# Worked problems in binder design: a small protein against an aldolase-like domain

The target is a 2-deoxy-5-keto-D-gluconate 6-phosphate aldolase domain-containing protein from Hyphomicrobiales, possibly one domain of a longer chain.

Target sequence: MNKTLDLITIGRSSVDLYGSQIGDKTDDMSAARLICRIYEIGIYPDWWKLEPMETDMAWQNACNEVAAHDPHCRGVVVLGLASDEETLGQRLRSAACHPLVKGFAVERTIFGDAARKWLSGQVSDEEAVAIMVGKYSNLCAVWDEARQGAGILDGEKQAK

The site combines two surfaces. Target helices offer a greasy stretch, including Phe111, Trp118, Leu119, Val129, Met132 and Val133, with polar or charged neighbours such as Asp125, Ser137 and Asp144. Beside them, target strands contribute Trp47, Lys49, Val77 and the run from Gly103 to Val106.

The binder is a 71-residue miniprotein. Its first helix mostly meets the target's helices, while its second strand reaches Phe111, Tyr136 and the target's strands.

Starting binder: VSSFTIVFVKKVKNKEEREEFVESVLLFVLPLFLLFGKDSVDVEIFNFDDDDDDDDDDDDSSTVMVSITVS

A model of the two together, with the target as the first chain:
Amino acid sequence: MNKTLDLITIGRSSVDLYGSQIGDKTDDMSAARLICRIYEIGIYPDWWKLEPMETDMAWQNACNEVAAHDPHCRGVVVLGLASDEETLGQRLRSAACHPLVKGFAVERTIFGDAARKWLSGQVSDEEAVAIMVGKYSNLCAVWDEARQGAGILDGEKQAK
Amino acid sequence: VSSFTIVFVKKVKNKEEREEFVESVLLFVLPLFLLFGKDSVDVEIFNFDDDDDDDDDDDDSSTVMVSITVS
Repeated sequence: MNKTLDLITIGRSSVDLYGSQIGDKTDDMSAARLICRIYEIGIYPDWWKLEPMETDMAWQNACNEVAAHDPHCRGVVVLGLASDEETLGQRLRSAACHPLVKGFAVERTIFGDAARKWLSGQVSDEEAVAIMVGKYSNLCAVWDEARQGAGILDGEKQAK
Repeated sequence: VSSFTIVFVKKVKNKEEREEFVESVLLFVLPLFLLFGKDSVDVEIFNFDDDDDDDDDDDDSSTVMVSITVS
């Protein structure tokens, strides 16, 4: 069966209208249980968009759940939910250690300040885009360094 | 009906190509913020490893996908 249509949760709400909000059972299995429930109702997304997790065990459990149910899933994307670039970098660094987490989806963190400045006439087109590209490139560097440190992109060592 | 999605995909061989591609897409996105409002334009940037074994000698190659949804 071709995976031509998938459930993609976009925005600050992640996977579920309910589960993550009732945090009295938020633990290293919370995301994995939600993923399992989505598969049980027959939804097989190409990409899972997941909120940043607090522990490597939570990431590992979630990734194991995806791999167990759907060998055709392209992977997991960590949502860039952070109020600042430093926090976002830490969250990306943690997620990047897990092979199935293939990238990140960012919008407001990477674009918000530059877009606001551009819309108010404070910066030119080129200046706004340079700010956005600079932030994107910094996050990519954080991501790439974390994946190399975990051995995921380590066909070669990073250039000396 | 005013909702639409535009997807840009490129296999990039290095960090320089990645930045150039994203720069070009973001220049395209700026007018959309003005025309539709920044809260109506969602931009998601994915980097992911290329599954394709037809890579050249570039070990750092990856795929960048930019999805732009206007609603």

All structures here, and every gain or loss in binding, are computer predictions, not laboratory measurements. Each round tests one or two swaps on the parent, the best design so far.

## Round 1: V22E/L30M

Problem: Both positions lie on the binder's first helix. Val22 packs against the target's Tyr136, and Leu30 sits among Trp118, Asp125, Ala128 and Val129. What happens when Val22 becomes Glu and Leu30 becomes Met?

Solution: Predicted affinity falls sharply, and the parent stays. The model finds no reliable placement for the new design, so there are no new contacts to read. A likely reason is the charge that Glu brings to a greasy helix face, but the pair cannot show which swap does the harm.

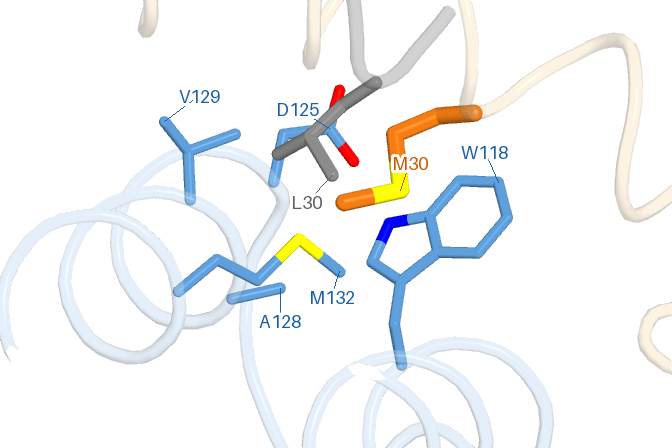
The L30M swap, old side chain gray and new one orange, with the target's Trp118, Asp125, Ala128, Val129 and Met132 in blue. Throughout, dashed lines are the polar contacts of just the one model drawn; a bond that most other predictions lack is treated as absent in the text.

## Round 2: L26F/N47H

Problem: Leu26, on the first helix, packs against the target's Phe111, Val129 and Met132. Asn47, on the second strand, hydrogen-bonds to Tyr136. How does the binder respond to Phe at 26 and His at 47?

Solution: This is a far better predicted binder, and both swaps carry forward into a new parent. Phe26 keeps the old contacts and adds Val133. His47 keeps the hydrogen bond to Tyr136, packs on Phe104, Tyr136 and Cys140, and pairs backbone to backbone with Phe104. Two larger, ring-bearing side chains probably cover more of the target, though the gain cannot be divided between them.

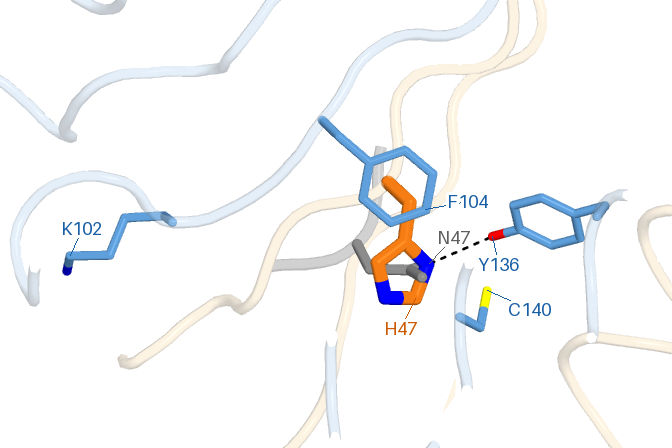
The N47H swap, with the target's Lys102, Phe104, Tyr136 and Cys140.

## Round 3: L27F/I45R

Problem: Leu27 touches the target's Val129 from the first helix. Ile45, on the second strand, packs on Phe111 and Tyr136 and pairs through its backbone with Val106. Can these places take Phe and Arg?

Solution: The new design scores far below the parent in the prediction, so the parent is unchanged. No trustworthy pose emerges, and the new contacts are unknown. Arg puts a long, charged chain where a compact greasy one sat, which is a plausible cause; the part played by Phe27 remains open.

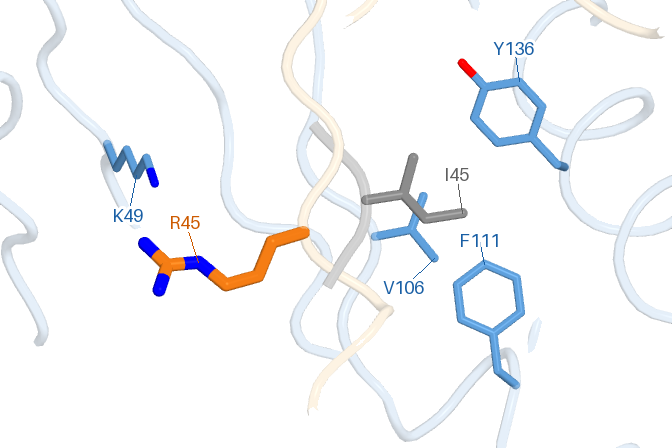
The I45R swap, with the target's Lys49, Val106, Phe111 and Tyr136.

## Round 4: L30M

Problem: Met now replaces Leu30 alone. In the current parent, Leu30 packs on the target's Trp118, Asp125, Ala128, Val129 and Met132. Does one greasy side chain stand in for the other?

Solution: Not fully: predicted affinity falls, though less drastically than in the rounds that lost their pose. The parent stays. Met30 keeps most of the old contacts but loses Met132, while the binder's Asp59 gains one with Lys160. Met is more flexible than Leu and may fill this spot less well.

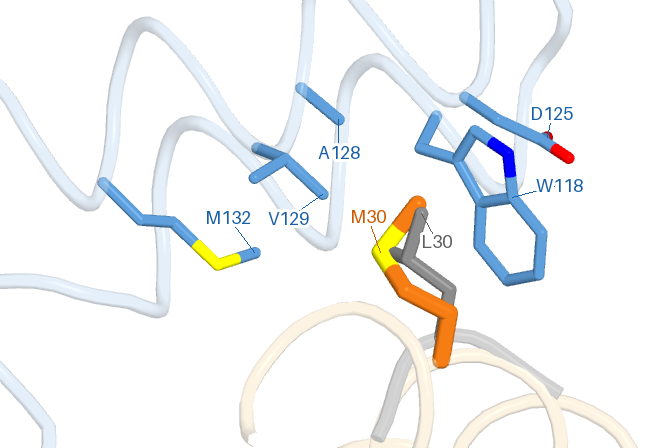
The L30M swap, with the target's Trp118, Asp125, Ala128, Val129 and Met132.

## Round 5: F26K/H47W

Problem: Phe26 packs on the target's Phe111, Val129, Met132 and Val133. His47 packs on Phe104, Tyr136 and Cys140, hydrogen-bonds to Tyr136 and pairs by backbone with Phe104. What follows from Lys at 26 and Trp at 47?

Solution: A far poorer predicted binder follows, and the parent is kept. The model no longer places the binder with confidence. Lys26 would set a positive charge among greasy target residues, a likely penalty, but Trp47 changes at the same time and may share the blame.

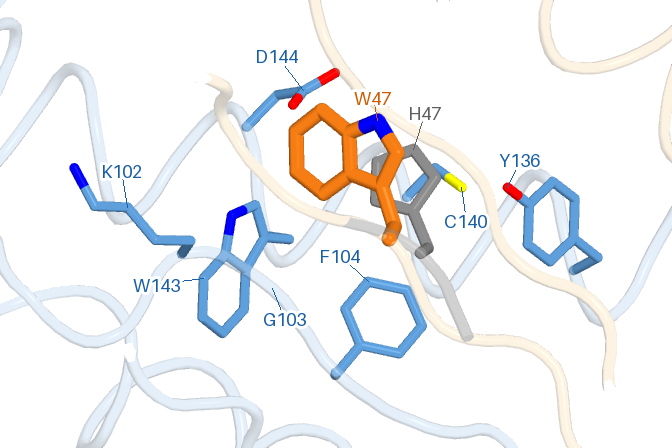
The H47W swap, with the target's Lys102, Gly103, Phe104, Tyr136, Cys140, Trp143 and Asp144.

## Round 6: L34Y/V43Y

Problem: Leu34, near the end of the first helix, packs on the target's Trp118 and Leu119. Val43, on the second strand, packs on Phe111. Is there room for Tyr at both?

Solution: The double swap scores below the parent in the prediction and is not adopted. Tyr34 keeps Trp118 but loses Leu119. Tyr43 holds Phe111 and adds packing and a backbone pairing with Arg108, and nearby binder residues also shift toward Arg108. The extra bulk may disturb the fit, yet the contacts alone do not explain the loss, nor say which Tyr matters.

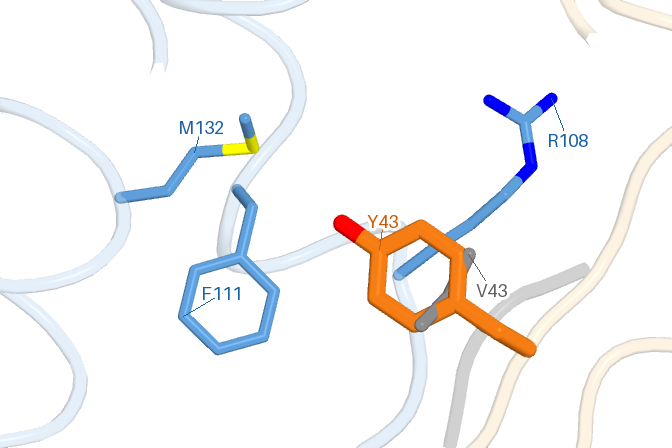
The V43Y swap, with the target's Arg108, Phe111 and Met132.

## Round 7: F33W

Problem: Phe33, on the first helix, packs on the target's Ala115 and Leu119. What does the larger Trp do here?

Solution: Predicted affinity rises, and F33W joins L26F and N47H in a new parent. Trp33 reaches Phe111, Ala115, Trp118, Leu119 and Met132. Some neighbouring contacts go: Leu30 leaves Ala128 and Met132, and Leu34 leaves Leu119. The broader aromatic side chain probably buries more greasy surface than it displaces. As the only swap, it can be credited with the gain.

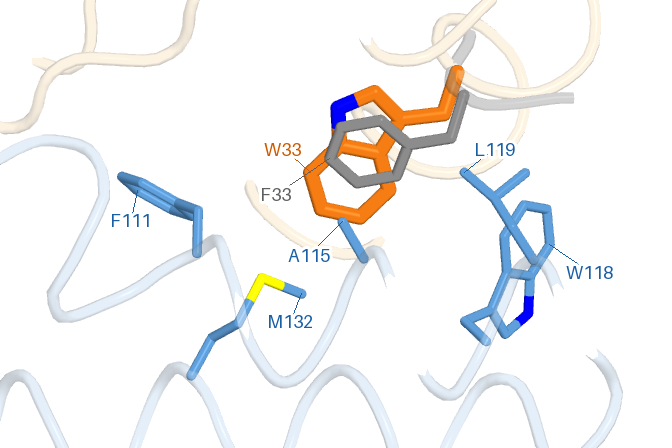
The F33W swap, with the target's Phe111, Ala115, Trp118, Leu119 and Met132.

## Round 8: V43T

Problem: Val43 touches the target's Phe111 from the second strand. Thr has a similar size but carries a hydroxyl. Does that matter?

Solution: Hardly at all: the predicted binding is about level, and the parent stays. Thr43 still packs on Phe111, and its similar size probably explains the tie. Elsewhere, the binder's Arg18 loses its packing and hydrogen bond with Lys160, and Trp33 trades Phe111 for Ala114.

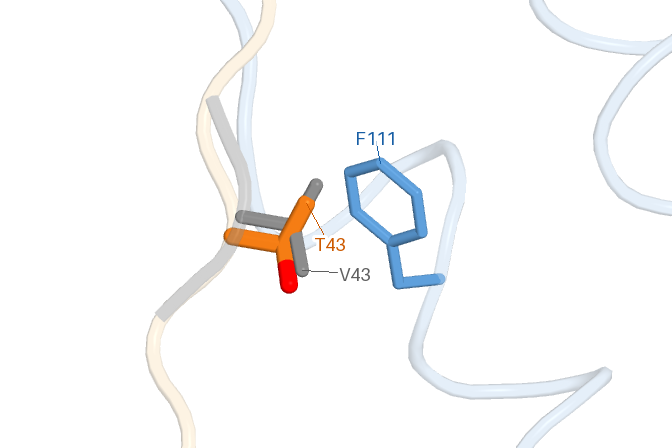
The V43T swap, with the target's Phe111.

## Round 9: R18F

Problem: Arg18, early in the first helix, packs on the target's Tyr136, Cys140 and Lys160, and its side chain hydrogen-bonds to the backbone of Lys160. Can Phe take over?

Solution: In the prediction it cannot; affinity falls steeply and the parent remains. No dependable pose is left to inspect. Phe lacks Arg's charge and hydrogen-bonding ability, a plausible part of the cause. Losing the Lys160 contacts is not enough to explain it, since round 8 loses them without a penalty.

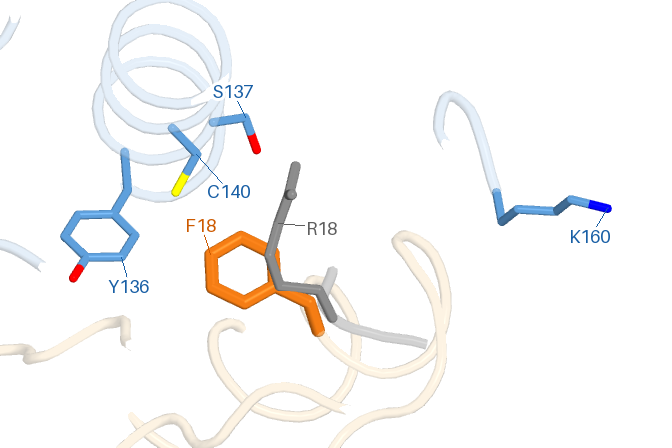
The R18F swap, with the target's Tyr136, Ser137, Cys140 and Lys160.

## Round 10: E44V

Problem: Glu44, on the second strand, forms a salt bridge with the target's Lys49 and packs on Ala105. What is the cost of replacing it with uncharged Val?

Solution: There is no clear cost, as the two designs are predicted to bind about equally. The parent stays. Val44 gives up the salt bridge and packs on Glu107 instead, while the binder's Phe48 gains Val77. Arg18 loses Lys160, and Ile45 loses its packing on Val106. The salt bridge probably adds little net binding in this model.

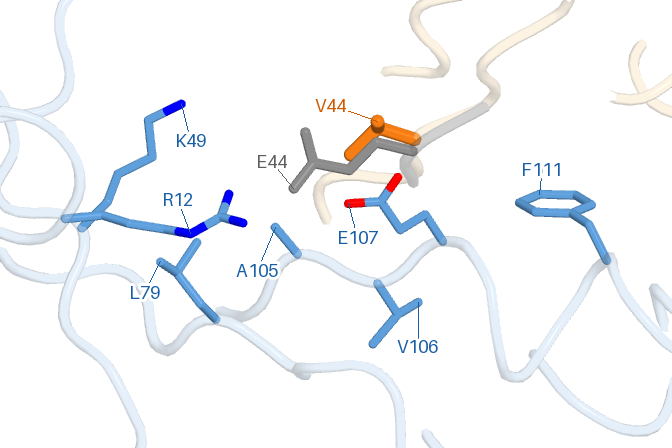
The E44V swap, with the target's Arg12, Lys49, Leu79, Ala105, Val106, Glu107 and Phe111.

## Round 11: E19N/I45Y

Problem: Glu19, on the first helix, packs on the target's Val133 and hydrogen-bonds to Ser137. Ile45 packs on Val106, Phe111 and Tyr136 and pairs by backbone with Val106. How do Asn and Tyr fare in their places?

Solution: Badly: this is a far poorer predicted binder, and the parent holds. Yet Asn19 keeps both old contacts, and Tyr45 keeps its backbone pairing, Phe111 and Tyr136, adding Met132 while losing the packing on Val106. His47 even gains Trp143 and Asp144. The contacts do not account for so large a drop. Tyr's bulk at 45 is one suspect, but the two swaps are not separated.

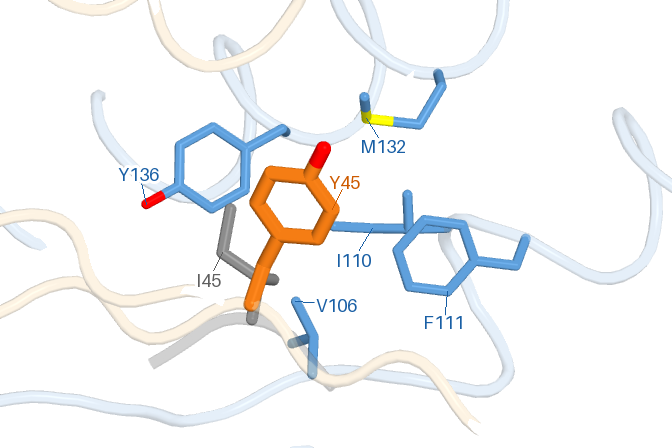
The I45Y swap, with the target's Val106, Ile110, Phe111, Met132 and Tyr136.

## Round 12: F48I

Problem: Phe48, on the second strand, packs on the target's Trp47 and Lys102. Does the position need an aromatic ring?

Solution: Apparently not, because predicted affinity is essentially unchanged. The parent stays. Ile48 keeps Trp47 and exchanges Lys102 for Val77, while Arg18 stops packing on Lys160. Greasy character seems to be enough here.

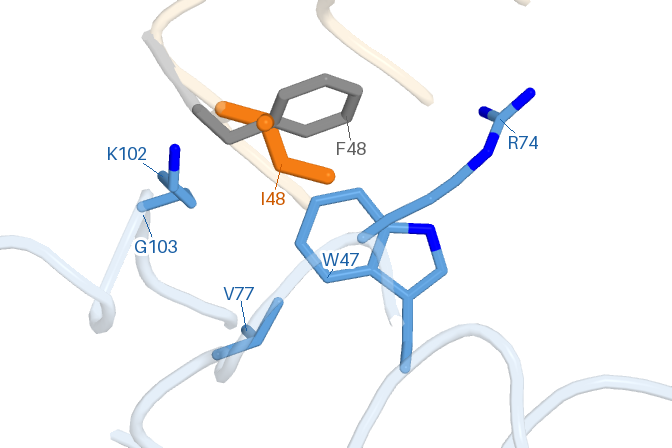
The F48I swap, with the target's Trp47, Arg74, Val77, Lys102 and Gly103.

## Round 13: F48I/D51E

Problem: F48I returns, joined by a swap in the loop after the second strand, where Asp51 forms a salt bridge with the target's Lys102. Does lengthening that acid to Glu alter the result?

Solution: The pair comes out nearly even with the parent in predicted binding, and the parent is retained. Ile48 now packs on Trp47, Val77 and Lys102. Glu51 keeps the salt bridge and also packs on Lys102; Arg18 loses Lys160. Both swaps preserve the basic chemistry, greasy at 48 and acidic at 51, which probably explains the tie.

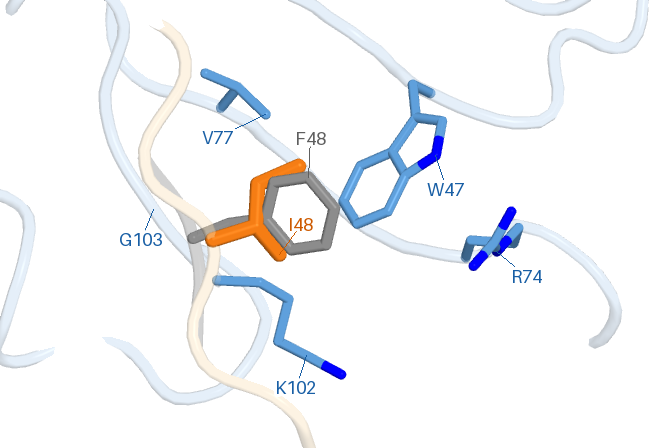
The F48I swap, with the target's Trp47, Arg74, Val77, Lys102 and Gly103.

## Round 14: L30K

Problem: In the current parent, Leu30 packs on the target's Trp118 and Asp125. Lys could pair with that acid. Is the trade worthwhile?

Solution: Predicted affinity drops heavily, so the parent stays. Lys30 does form the salt bridge with Asp125 and still packs on both residues. Meanwhile Phe26 loses Phe111 and Val133, turning up against Trp118 and Asp125, and Glu19 loses its hydrogen bond to Ser137. One new charge pair probably does not repay putting a charge in a greasy contact area.

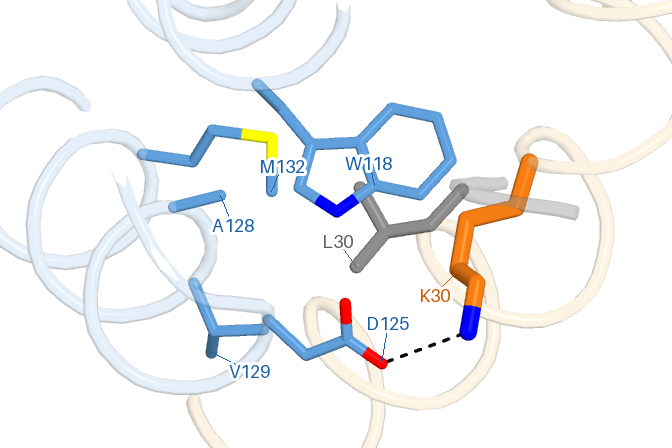
The L30K swap, with the target's Trp118, Asp125, Ala128, Val129 and Met132.

## Round 15: D51E

Problem: Here D51E stands alone. Asp51 holds a salt bridge with the target's Lys102 from its loop. What does the longer acid do by itself?

Solution: It makes little difference, with predicted binding close to the parent's, which is kept. Glu51 only grazes Arg74 and Lys102, and the salt bridge is gone. Arg18 also loses Lys160. This loop contact probably contributes little.

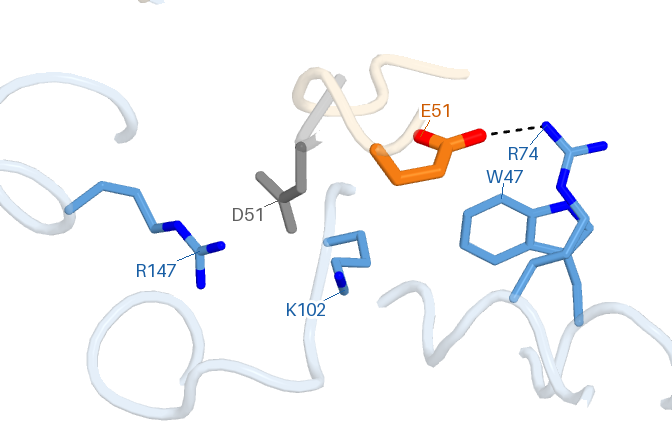
The D51E swap, with the target's Trp47, Arg74, Lys102 and Arg147.

## Round 16: I45V

Problem: Ile45 packs on the target's Val106, Phe111 and Tyr136 and pairs by backbone with Val106. Can the slightly smaller Val hold the place?

Solution: It can, by the prediction: the design is neither a better nor a poorer binder to any clear degree. The parent stays. Val45 keeps the backbone pairing, Phe111 and Tyr136, and packs on Ile110 instead of Val106. Arg18 loses Lys160, and Phe26 exchanges Val129 for Ile110. Val is also compact and greasy, which probably suffices.

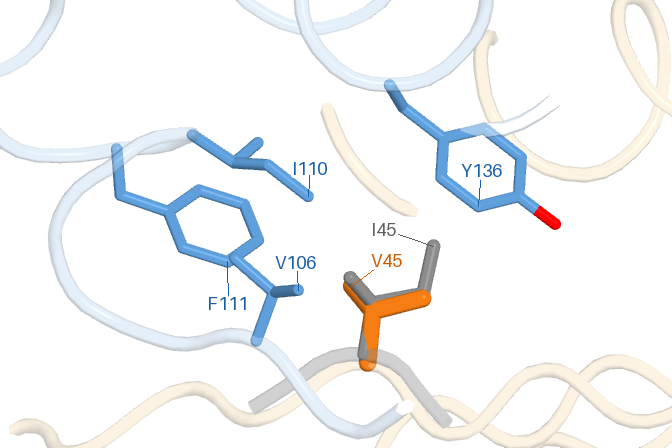
The I45V swap, with the target's Val106, Ile110, Phe111 and Tyr136.

## Round 17: D60N

Problem: Asp60 lies in a binder loop and only brushes the target's Lys160. Does removing its charge matter?

Solution: Predicted affinity stays about where it was, and so does the parent. Asn60 grazes Asp154 and Glu156 instead. With such slight contact before and after, a small effect is unsurprising.

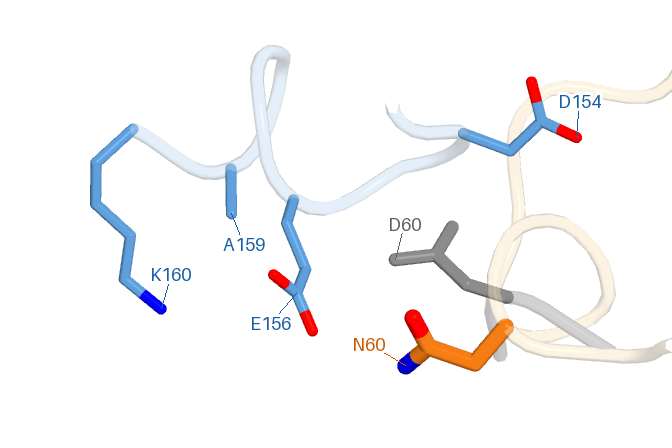
The D60N swap, with the target's Asp154, Glu156, Ala159 and Lys160.

## Round 18: E23D

Problem: Glu23, on the first helix, packs on the target's Val129. Asp keeps the charge on a shorter chain. Is the reach important?

Solution: The prediction shows no meaningful change, and the parent remains. Asp23 still packs on Val129, and Asp59 elsewhere gains a salt bridge with Lys157. Keeping both the charge and the contact probably explains the tie.

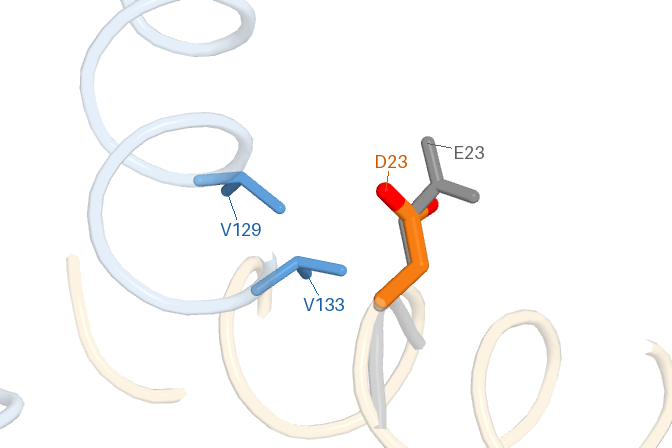
The E23D swap, with the target's Val129 and Val133.

## Round 19: V43T/D51E

Problem: Two earlier swaps now meet. Val43 packs on the target's Phe111, and Asp51 forms a salt bridge with Lys102. Do Thr and Glu behave differently together?

Solution: Together they score level with the parent in predicted affinity, and the parent is not replaced. Thr43 keeps Phe111, while Glu51 keeps the salt bridge and packs on Lys102. Trp33 loses Leu119, and Ile45 trades Val106 for Ile110. Each swap is also neutral alone, so the pair shows no sign of hidden cooperation.

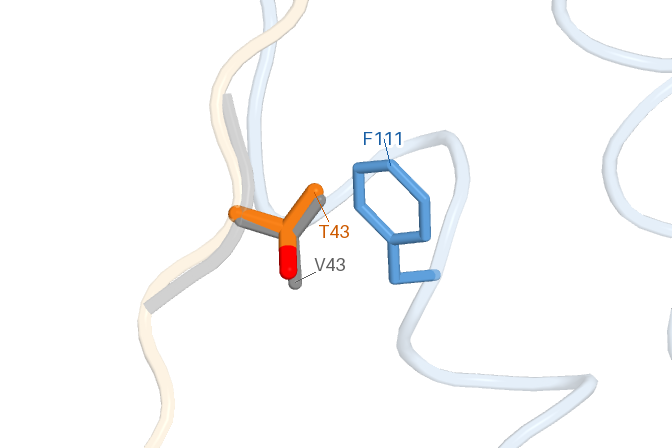
The V43T swap, with the target's Phe111.

## The final design

The best design overall is the parent set in round 7, carrying L26F, N47H and F33W. It is a far better predicted binder than the starting design.

Final binder: VSSFTIVFVKKVKNKEEREEFVESVFLFVLPLWLLFGKDSVDVEIFHFDDDDDDDDDDDDSSTVMVSITVS

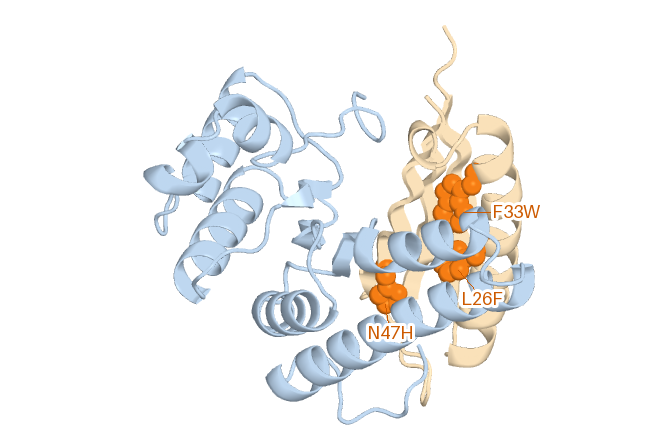
The whole final complex, target pale blue and binder pale orange, with the side chains that differ from the start as orange spheres.

## What this target wants from a binder

The predictions favor a greasy, well-filled helix face against the target's Phe111, Trp118, Leu119, Val129 and Met132. Trp at 33 has the clearest support, because it improves the design alone. Phe at 26 belongs to a strongly favorable pair with His47, so their separate worth is unknown. At 30, Leu is preferred: Met is worse and Lys far worse, even with a salt bridge to Asp125.

On the second strand, position 45 suits a compact greasy side chain such as Ile or Val, beside Phe111 and Tyr136. Arg and Tyr there both accompany large losses, but each arrives with a second swap. His47 offers both packing and a hydrogen bond to Tyr136. Arg18 should stay in preference to Phe, although its Lys160 contacts seem dispensable.

Other positions are more forgiving. Val or Thr serves at 43, Phe or Ile at 48, Glu or Val at 44, Glu or Asp at 23, Asp or Glu at 51, and Asp or Asn at 60. None of these alternatives brings a clear predicted gain.

The main things to avoid are charge within the greasy helix face and trust in a new contact for its own sake. A salt bridge at the rim can vanish at little predicted cost, while one gained at position 30 does not rescue the design.